Designing a small helical binder for a RidA family protein

The target is a RidA family protein from Bacillota, with the sequence MLDADIWVKGNRMNRKFESGKAYIPSPTVSQAVISGSYAFISGQISYDAGTGEYVKDGIAGQTRRVLGNIQGILRDMGRTLQDIVYFDITLSSMELFGEMDRAYAEFFPFTCPPARKTVASEIWGGMDIEISAIVSMTD

The binder is an 85-residue miniprotein that starts as MDEEIIELAEKELKNVKTFEEFLKFKKKFEEVVEKLGYDVENLSKLMEYYIDIYEEDPSEESFKDLLEFLKNVILNFIEYIEDEQ

Predicted starting complex, target first:
Amino acid sequence: MLDADIWVKGNRMNRKFESGKAYIPSPTVSQAVISGSYAFISGQISYDAGTGEYVKDGIAGQTRRVLGNIQGILRDMGRTLQDIVYFDITLSSMELFGEMDRAYAEFFPFTCPPARKTVASEIWGGMDIEISAIVSMTD
Amino acid sequence: MDEEIIELAEKELKNVKTFEEFLKFKKKFEEVVEKLGYDVENLSKLMEYYIDIYEEDPSEESFKDLLEFLKNVILNFIEYIEDEQ
Repeated sequence: MLDADIWVKGNRMNRKFESGKAYIPSPTVSQAVISGSYAFISGQISYDAGTGEYVKDGIAGQTRRVLGNIQGILRDMGRTLQDIVYFDITLSSMELFGEMDRAYAEFFPFTCPPARKTVASEIWGGMDIEISAIVSMTD
Repeated sequence: MDEEIIELAEKELKNVKTFEEFLKFKKKFEEVVEKLGYDVENLSKLMEYYIDIYEEDPSEESFKDLLEFLKNVILNFIEYIEDEQ
């Protein structure tokens, strides 16, 4: 177990962060890492932490669930969606973009939305959306 | 939690059956948001964007989509308020 003093002294110290409110990845990936003024949230998919099931209920439902999972992680960090500076969004097909974007827009009516990249590619588990995020940890 | 916002989400929105009633409801929601001290500029721009999409191809289905959008915006606003305080 590393000494707390050692971790406080290093300006390169990265801290693993986990919330039980969202999918916990395999040991090769951190759910989130806090590094200095930013946190990095690994790609979230449409996973229900309460049931332990992946839920593929259309792109709008998956988008809302993924953003809800990210909200859960943020709340445990003491952050909100307002603190997101960047989203990286992968869709299984760009044909899903319009419907995804409408569901996404529901979450940012009162703030400037974060910077964003949206592409299409295959997503593990056969899901239709995966979102990773960069979070500002400063006020 | 503001009881006025919850009443909008739970009671008044489901009584909206026409696009004219939707526009009146939207205005009412924006007034409540502003009364609570939140900036409505981004909300108004976002609502106009999706209203324009609806008006380009009005249908029962696209109207239901518009209603669902507003419902979820209100629910997320409630969570936003709770997260701020």

The site we will look at combines helical and loop surface on the target. Its helices present R64, Q71, R75, Q82 and the stretch from R102 to F107, while its loops supply T80 and F108 to C112. All structures and outcomes here are model predictions, and experiments might show something different. We begin with a binder that the model cannot place confidently on the target, and this is our first running best.

Once the V33→F/Y50→F/Y80→R variant is adopted, the binder is predicted to bind more loosely. These substitutions sit in helices 2, 3 and 4, respectively. With no reliable placement before or after, contacts cannot tell us why, and we keep the starting sequence.

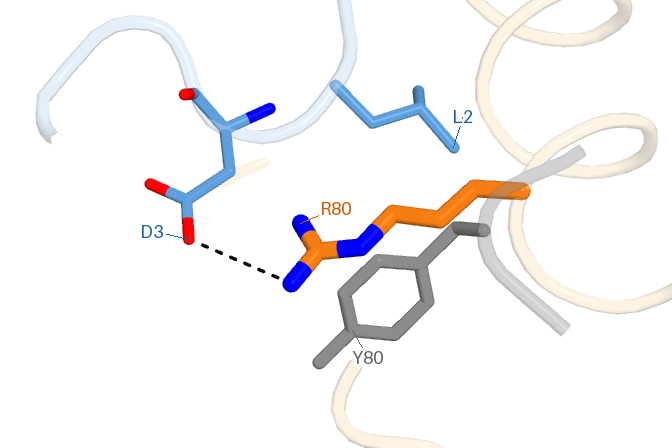
Y80→R near target L2 and D3, with the old binder laid onto the new pose; old side chains are gray, new ones orange and target residues blue. Here and below, any dashes link polar atoms that lie close in one sampled model; the description keeps to bonds found in a majority of the models.

The L43→A variant's engagement with the target likely remains steady. Trimming this helix 3 leucine leaves the binder's position just as uncertain, so we set it aside.

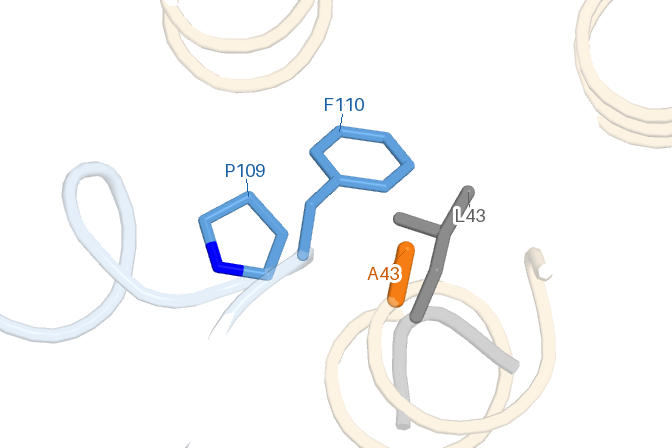
L43→A with target P109 and F110.

If E84→N is introduced, the predicted verdict for binding is improvement. The binder now settles onto the target, and N84, at the end of helix 4, hydrogen bonds to the target's Q82. A neutral amide can both donate and accept hydrogen bonds, which may suit a glutamine partner. This becomes the running best.

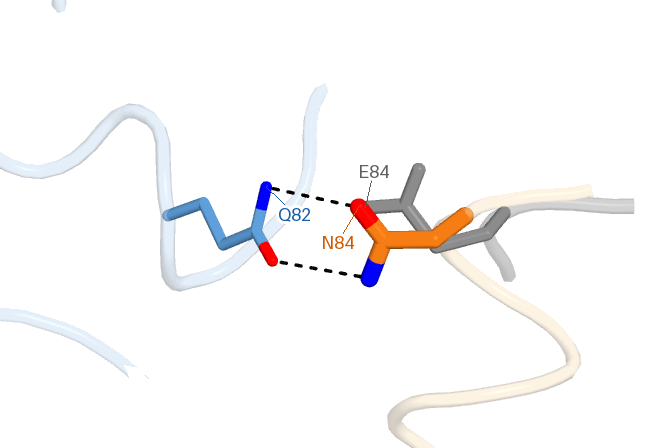
E84→N with target Q82.

Introduced into the running best, Y80→V produces a predicted loss in binding. The helix 4 tyrosine lies against the target's Q82, F110 and T111, and with valine the placement becomes unreliable again. At this stage the binder seems to need the ring's reach, so we keep it.

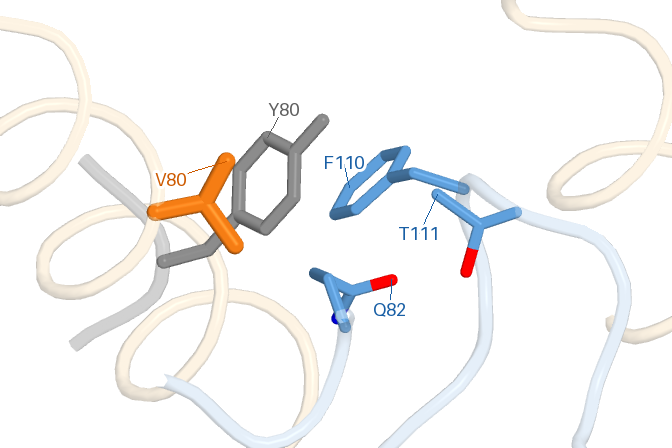
Y80→V with target Q82, F110 and T111.

If D65→E/N76→K/E79→Y is made, binding is likely to be far poorer. In helix 4, D65 forms a salt bridge with the target's R102, N76 hydrogen bonds to the backbone of its E106, and E79 pairs with its R75. The variant has no dependable pose. Shifting the charge toward positive beside these arginines may hurt, but we cannot single out one substitution.

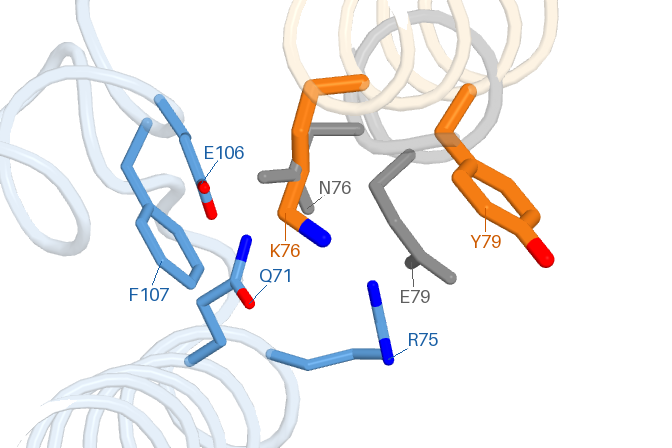
N76→K and E79→Y with target Q71, R75, E106 and F107.

Once the N42→K/Y49→E/F69→M variant is adopted, the binder is predicted to bind far more tightly. In helix 3, N42 only grazes the target's loop, whereas K42 hydrogen bonds to the backbone of F108 and T111. Y49 has no lasting partner, whereas E49 forms a salt bridge with the target's R102. In helix 4, F69 touches the target's R102, A105 and E106, while the flexible M69 rests on E106 alone.

The neighbors shift too: the binder's L43 and L46 leave the target's P109, and its Y50 gains hydrogen bonds to E106 and the A103 backbone. Helix 3 appears to find a better seat. The credit belongs to the set, and we carry all three forward.

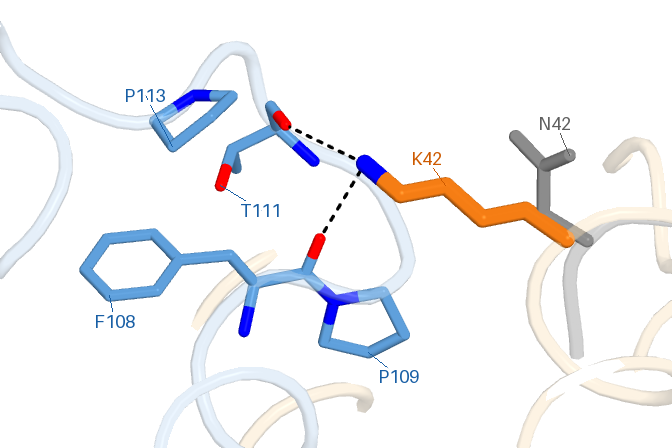
N42→K with target F108, P109, T111 and P113, the old binder laid onto the new pose.

The E79→R variant's engagement with the target likely fades sharply. Both side chains hydrogen bond to the target's Q71, but the salt bridge to its R75 gives way to two positive charges side by side. The binder's E49 and D65 lose their salt bridges as well. Repulsion is the natural inference, and E79 stays.

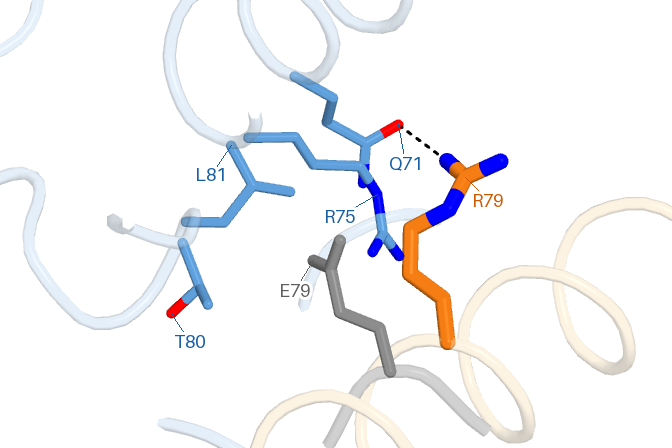
E79→R with target Q71, R75, T80 and L81.

If L46→F/E49→L/I53→V is introduced, the predicted verdict is severe impairment. Along helix 3, F46 still meets the target's A105 and E106, but L49 gives up the salt bridge to R102, and the shorter V53 hardly reaches that arginine. The binder's K42 also lets go of the loop. Together, these changes seem to unseat the helix.

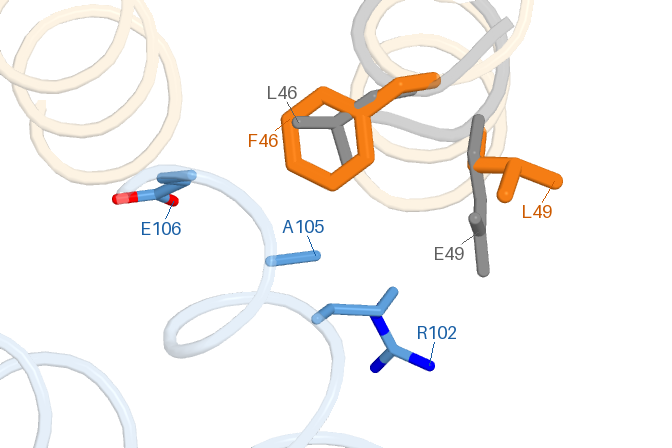
L46→F and E49→L with target R102, A105 and E106.

Introduced into the running best, L75→I/Y80→V/D83→A produces no net change in predicted binding. In helix 4, I75 merely brushes the target's R75, V80 keeps only T111 of the tyrosine's partners, and A83 drops the hydrogen bonds to T80 and Q82. Valine at 80 is tolerated in this company, perhaps because helix 3 now holds the binder in place. The running best stands.

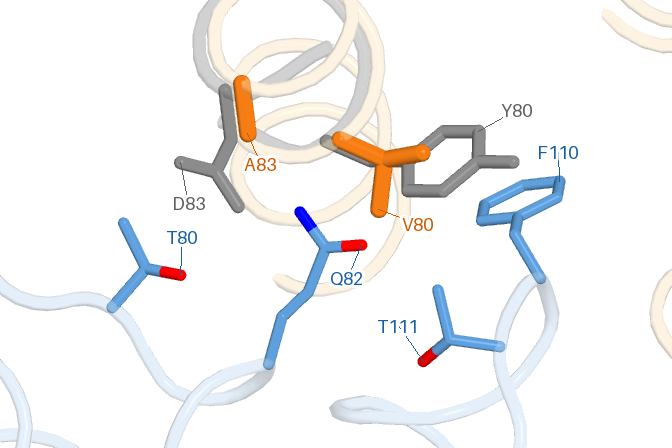
Y80→V and D83→A with target T80, Q82, F110 and T111.

If E79→A is made, binding is likely to be comparable. Alanine gives up the contacts with the target's Q71, R75 and T80 at no evident cost. So the harm from arginine probably comes from the charge or bulk it adds, more than from the salt bridge it removes. We retain E79.

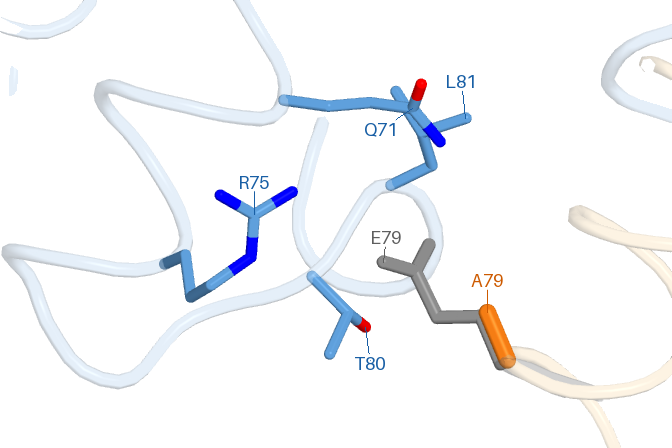
E79→A with target Q71, R75, T80 and L81.

Once the E3→M/I74→M/Y80→V variant is adopted, the binder is predicted to bind as before. Positions 3 and 74 have no lasting target contact in either form. V80 again touches just the target's T111, and the binder's V73 again picks up F110, which may compensate. Nothing is carried forward.

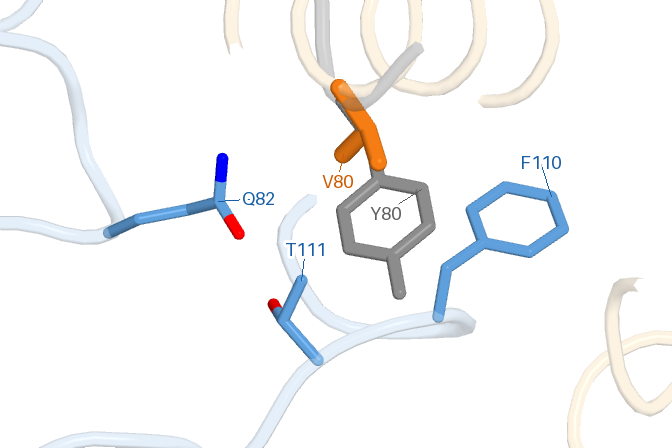
Y80→V with target Q82, F110 and T111.

The K11→E/V32→T/L75→I variant's engagement likely holds steady. These positions, in helices 1, 2 and 4, stay clear of the target before and after, which fits the outcome, and the running best is unchanged.

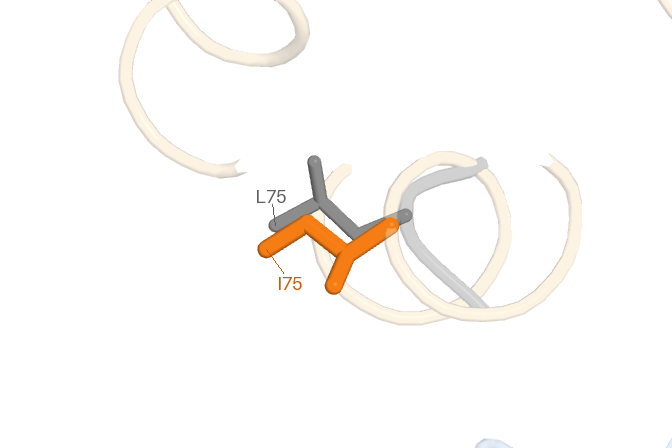
L75→I, with no target residue close enough to draw.

If E49→R/N72→Q/F77→Y is introduced, binding is predicted to suffer badly. R49 replaces the salt bridge to the target's R102 with a glancing contact between like charges. In helix 4, Q72 lacks the asparagine's hydrogen bond to the target's E106, while Y77 still leans on F110. Either polar loss could contribute, and we discard the set.

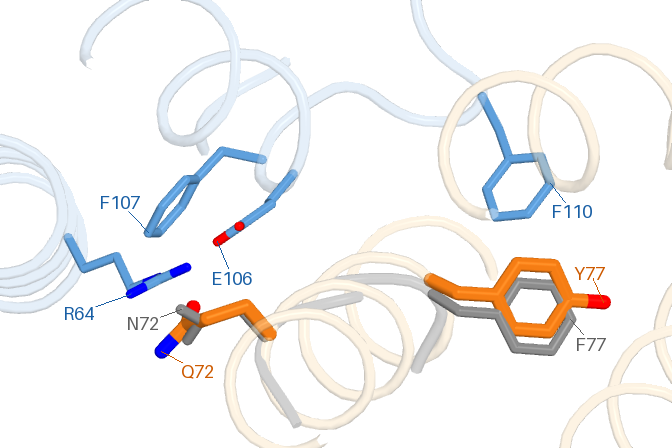
N72→Q and F77→Y with target R64, E106, F107 and F110.

Introduced into the running best, L46→E/I53→F/M69→L produces a large predicted loss. The binder's L46 and M69 both rest on the target's E106, and I53 on its R102; afterward the model cannot place the binder reliably. A carboxylate at 46 would face the acidic E106, a plausible problem, though the other substitutions may share the blame.

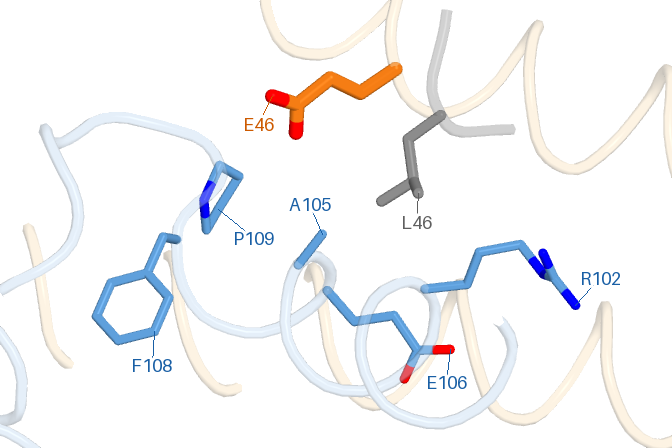
L46→E with target R102, A105, E106, F108 and P109.

If K26→A is made, binding is likely to be much the same. Neither side chain at this helix 2 position engages the target, and the small contact shifts elsewhere have no net effect. K26 stays.

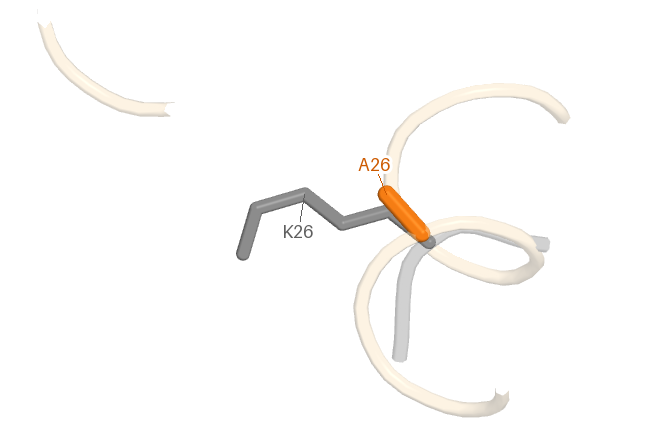
K26→A, with no target residue close enough to draw.

With the F77→Q variant adopted, the binder is expected to bind more loosely. Glutamine still touches the target's F110, though a long polar side chain may suit that ring less well. The distant E49 also loses its salt bridge to the target's R102, for reasons the contacts do not reveal. We pass on this one.

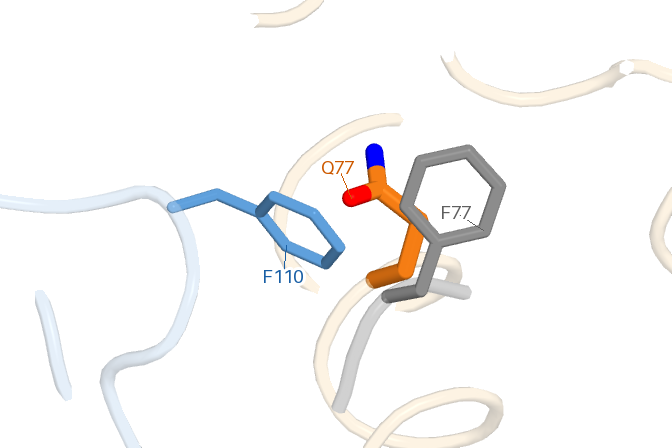
F77→Q with target F110.

The N72→L variant's engagement likely fades. Leucine keeps the packing on the target's E106 and F107 and adds R64, but it cannot hydrogen bond to E106. Glutamine lost that bond too, suggesting that asparagine has the length and polarity this spot needs. N72 stays.

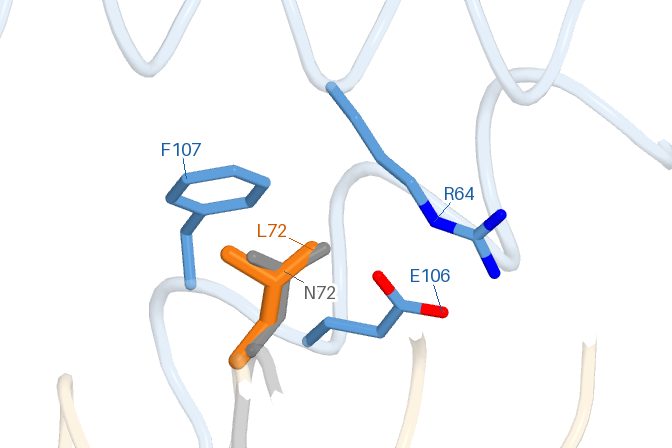
N72→L with target R64, E106 and F107.

If K11→E/N76→Q/F77→S is introduced, the predicted verdict is improvement. Position 11 remains away from the target. The longer Q76 preserves the hydrogen bond to the target's Q71 and extends its packing from F107 to E106 and P109. S77 still touches the target's F110, and the binder's Y38 now joins it, perhaps helped by the smaller side chain. Some contacts go, including the binder's D65 salt bridge to R64, but we carry all three substitutions forward.

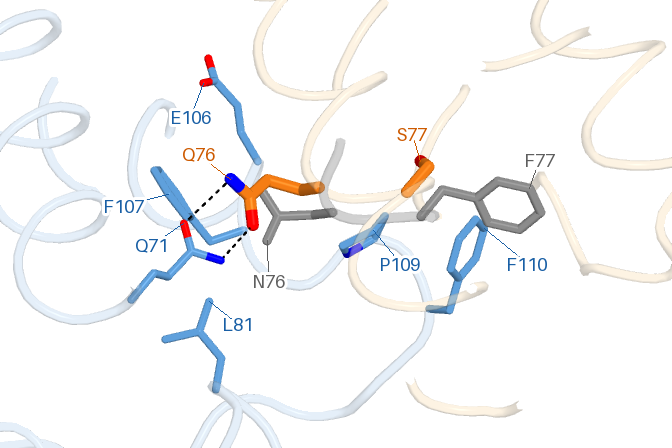
N76→Q and F77→S with target Q71, L81, E106, F107, P109 and F110.

Introduced into the running best, L75→I/Q76→N/S77→F produces a predicted loss in binding. I75 only skims the target's R75, N76 withdraws from E106 and P109, and with F77 back, the binder's Y38 leaves F110. Since E11 remains and I75 was tolerated in earlier combinations, this points to positions 76 and 77 as the source of the previous gain, without separating them.

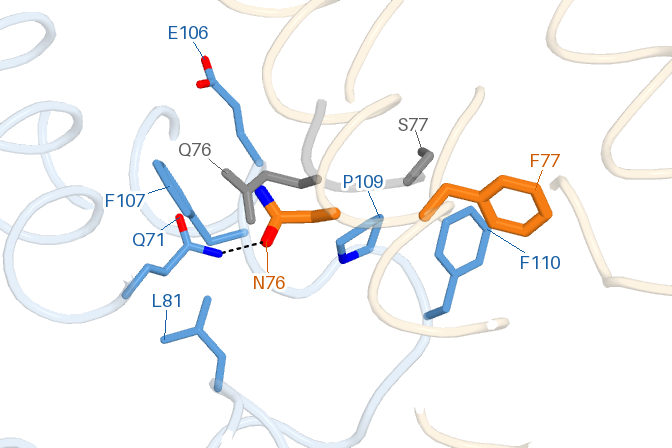
Q76→N and S77→F with target Q71, L81, E106, F107, P109 and F110.

The best design overall therefore carries K11→E/N42→K/Y49→E/F69→M/N76→Q/F77→S/E84→N. It has a confidently modelled interface and is predicted to bind far better than the start. Its sequence is MDEEIIELAEEELKNVKTFEEFLKFKKKFEEVVEKLGYDVEKLSKLMEEYIDIYEEDPSEESFKDLLEMLKNVILQSIEYIEDNQ

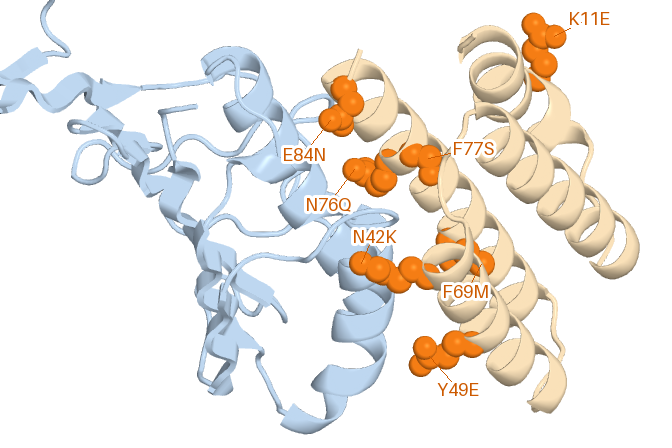
The final complex, with the target pale blue, the binder pale orange and side chains that differ from the start as orange spheres.

So what does this target want? The predictions favor a binder whose helices 3 and 4 close around the target's R102 to F107 and its neighboring loop. On helix 3, they favor lysine at 42 for the loop backbone, leucine at 46 against A105 and E106, and glutamate at 49 with isoleucine at 53 beside R102, although the final model shows packing there rather than a salt bridge. Tyrosine at 50 supplies hydrogen bonds. Most of this evidence comes from grouped substitutions.

On helix 4, they favor methionine at 69 and a hydrogen-bonding asparagine at 72 against the target's E106, with glutamine at 76 paired with a small serine at 77. The binder's V33, Y38 and Y80 help surround the target's F110. Asparagine at 84 helps early, though it is not among the final contacts, and positions 79, 80 and 83 appear to tolerate smaller side chains once the binder is well seated.

The predictions argue against arginine at 79, leucine at 72 and glutamine at 77. Less directly, they warn against losing the acid at 49 or putting one at 46, beside the target's E106.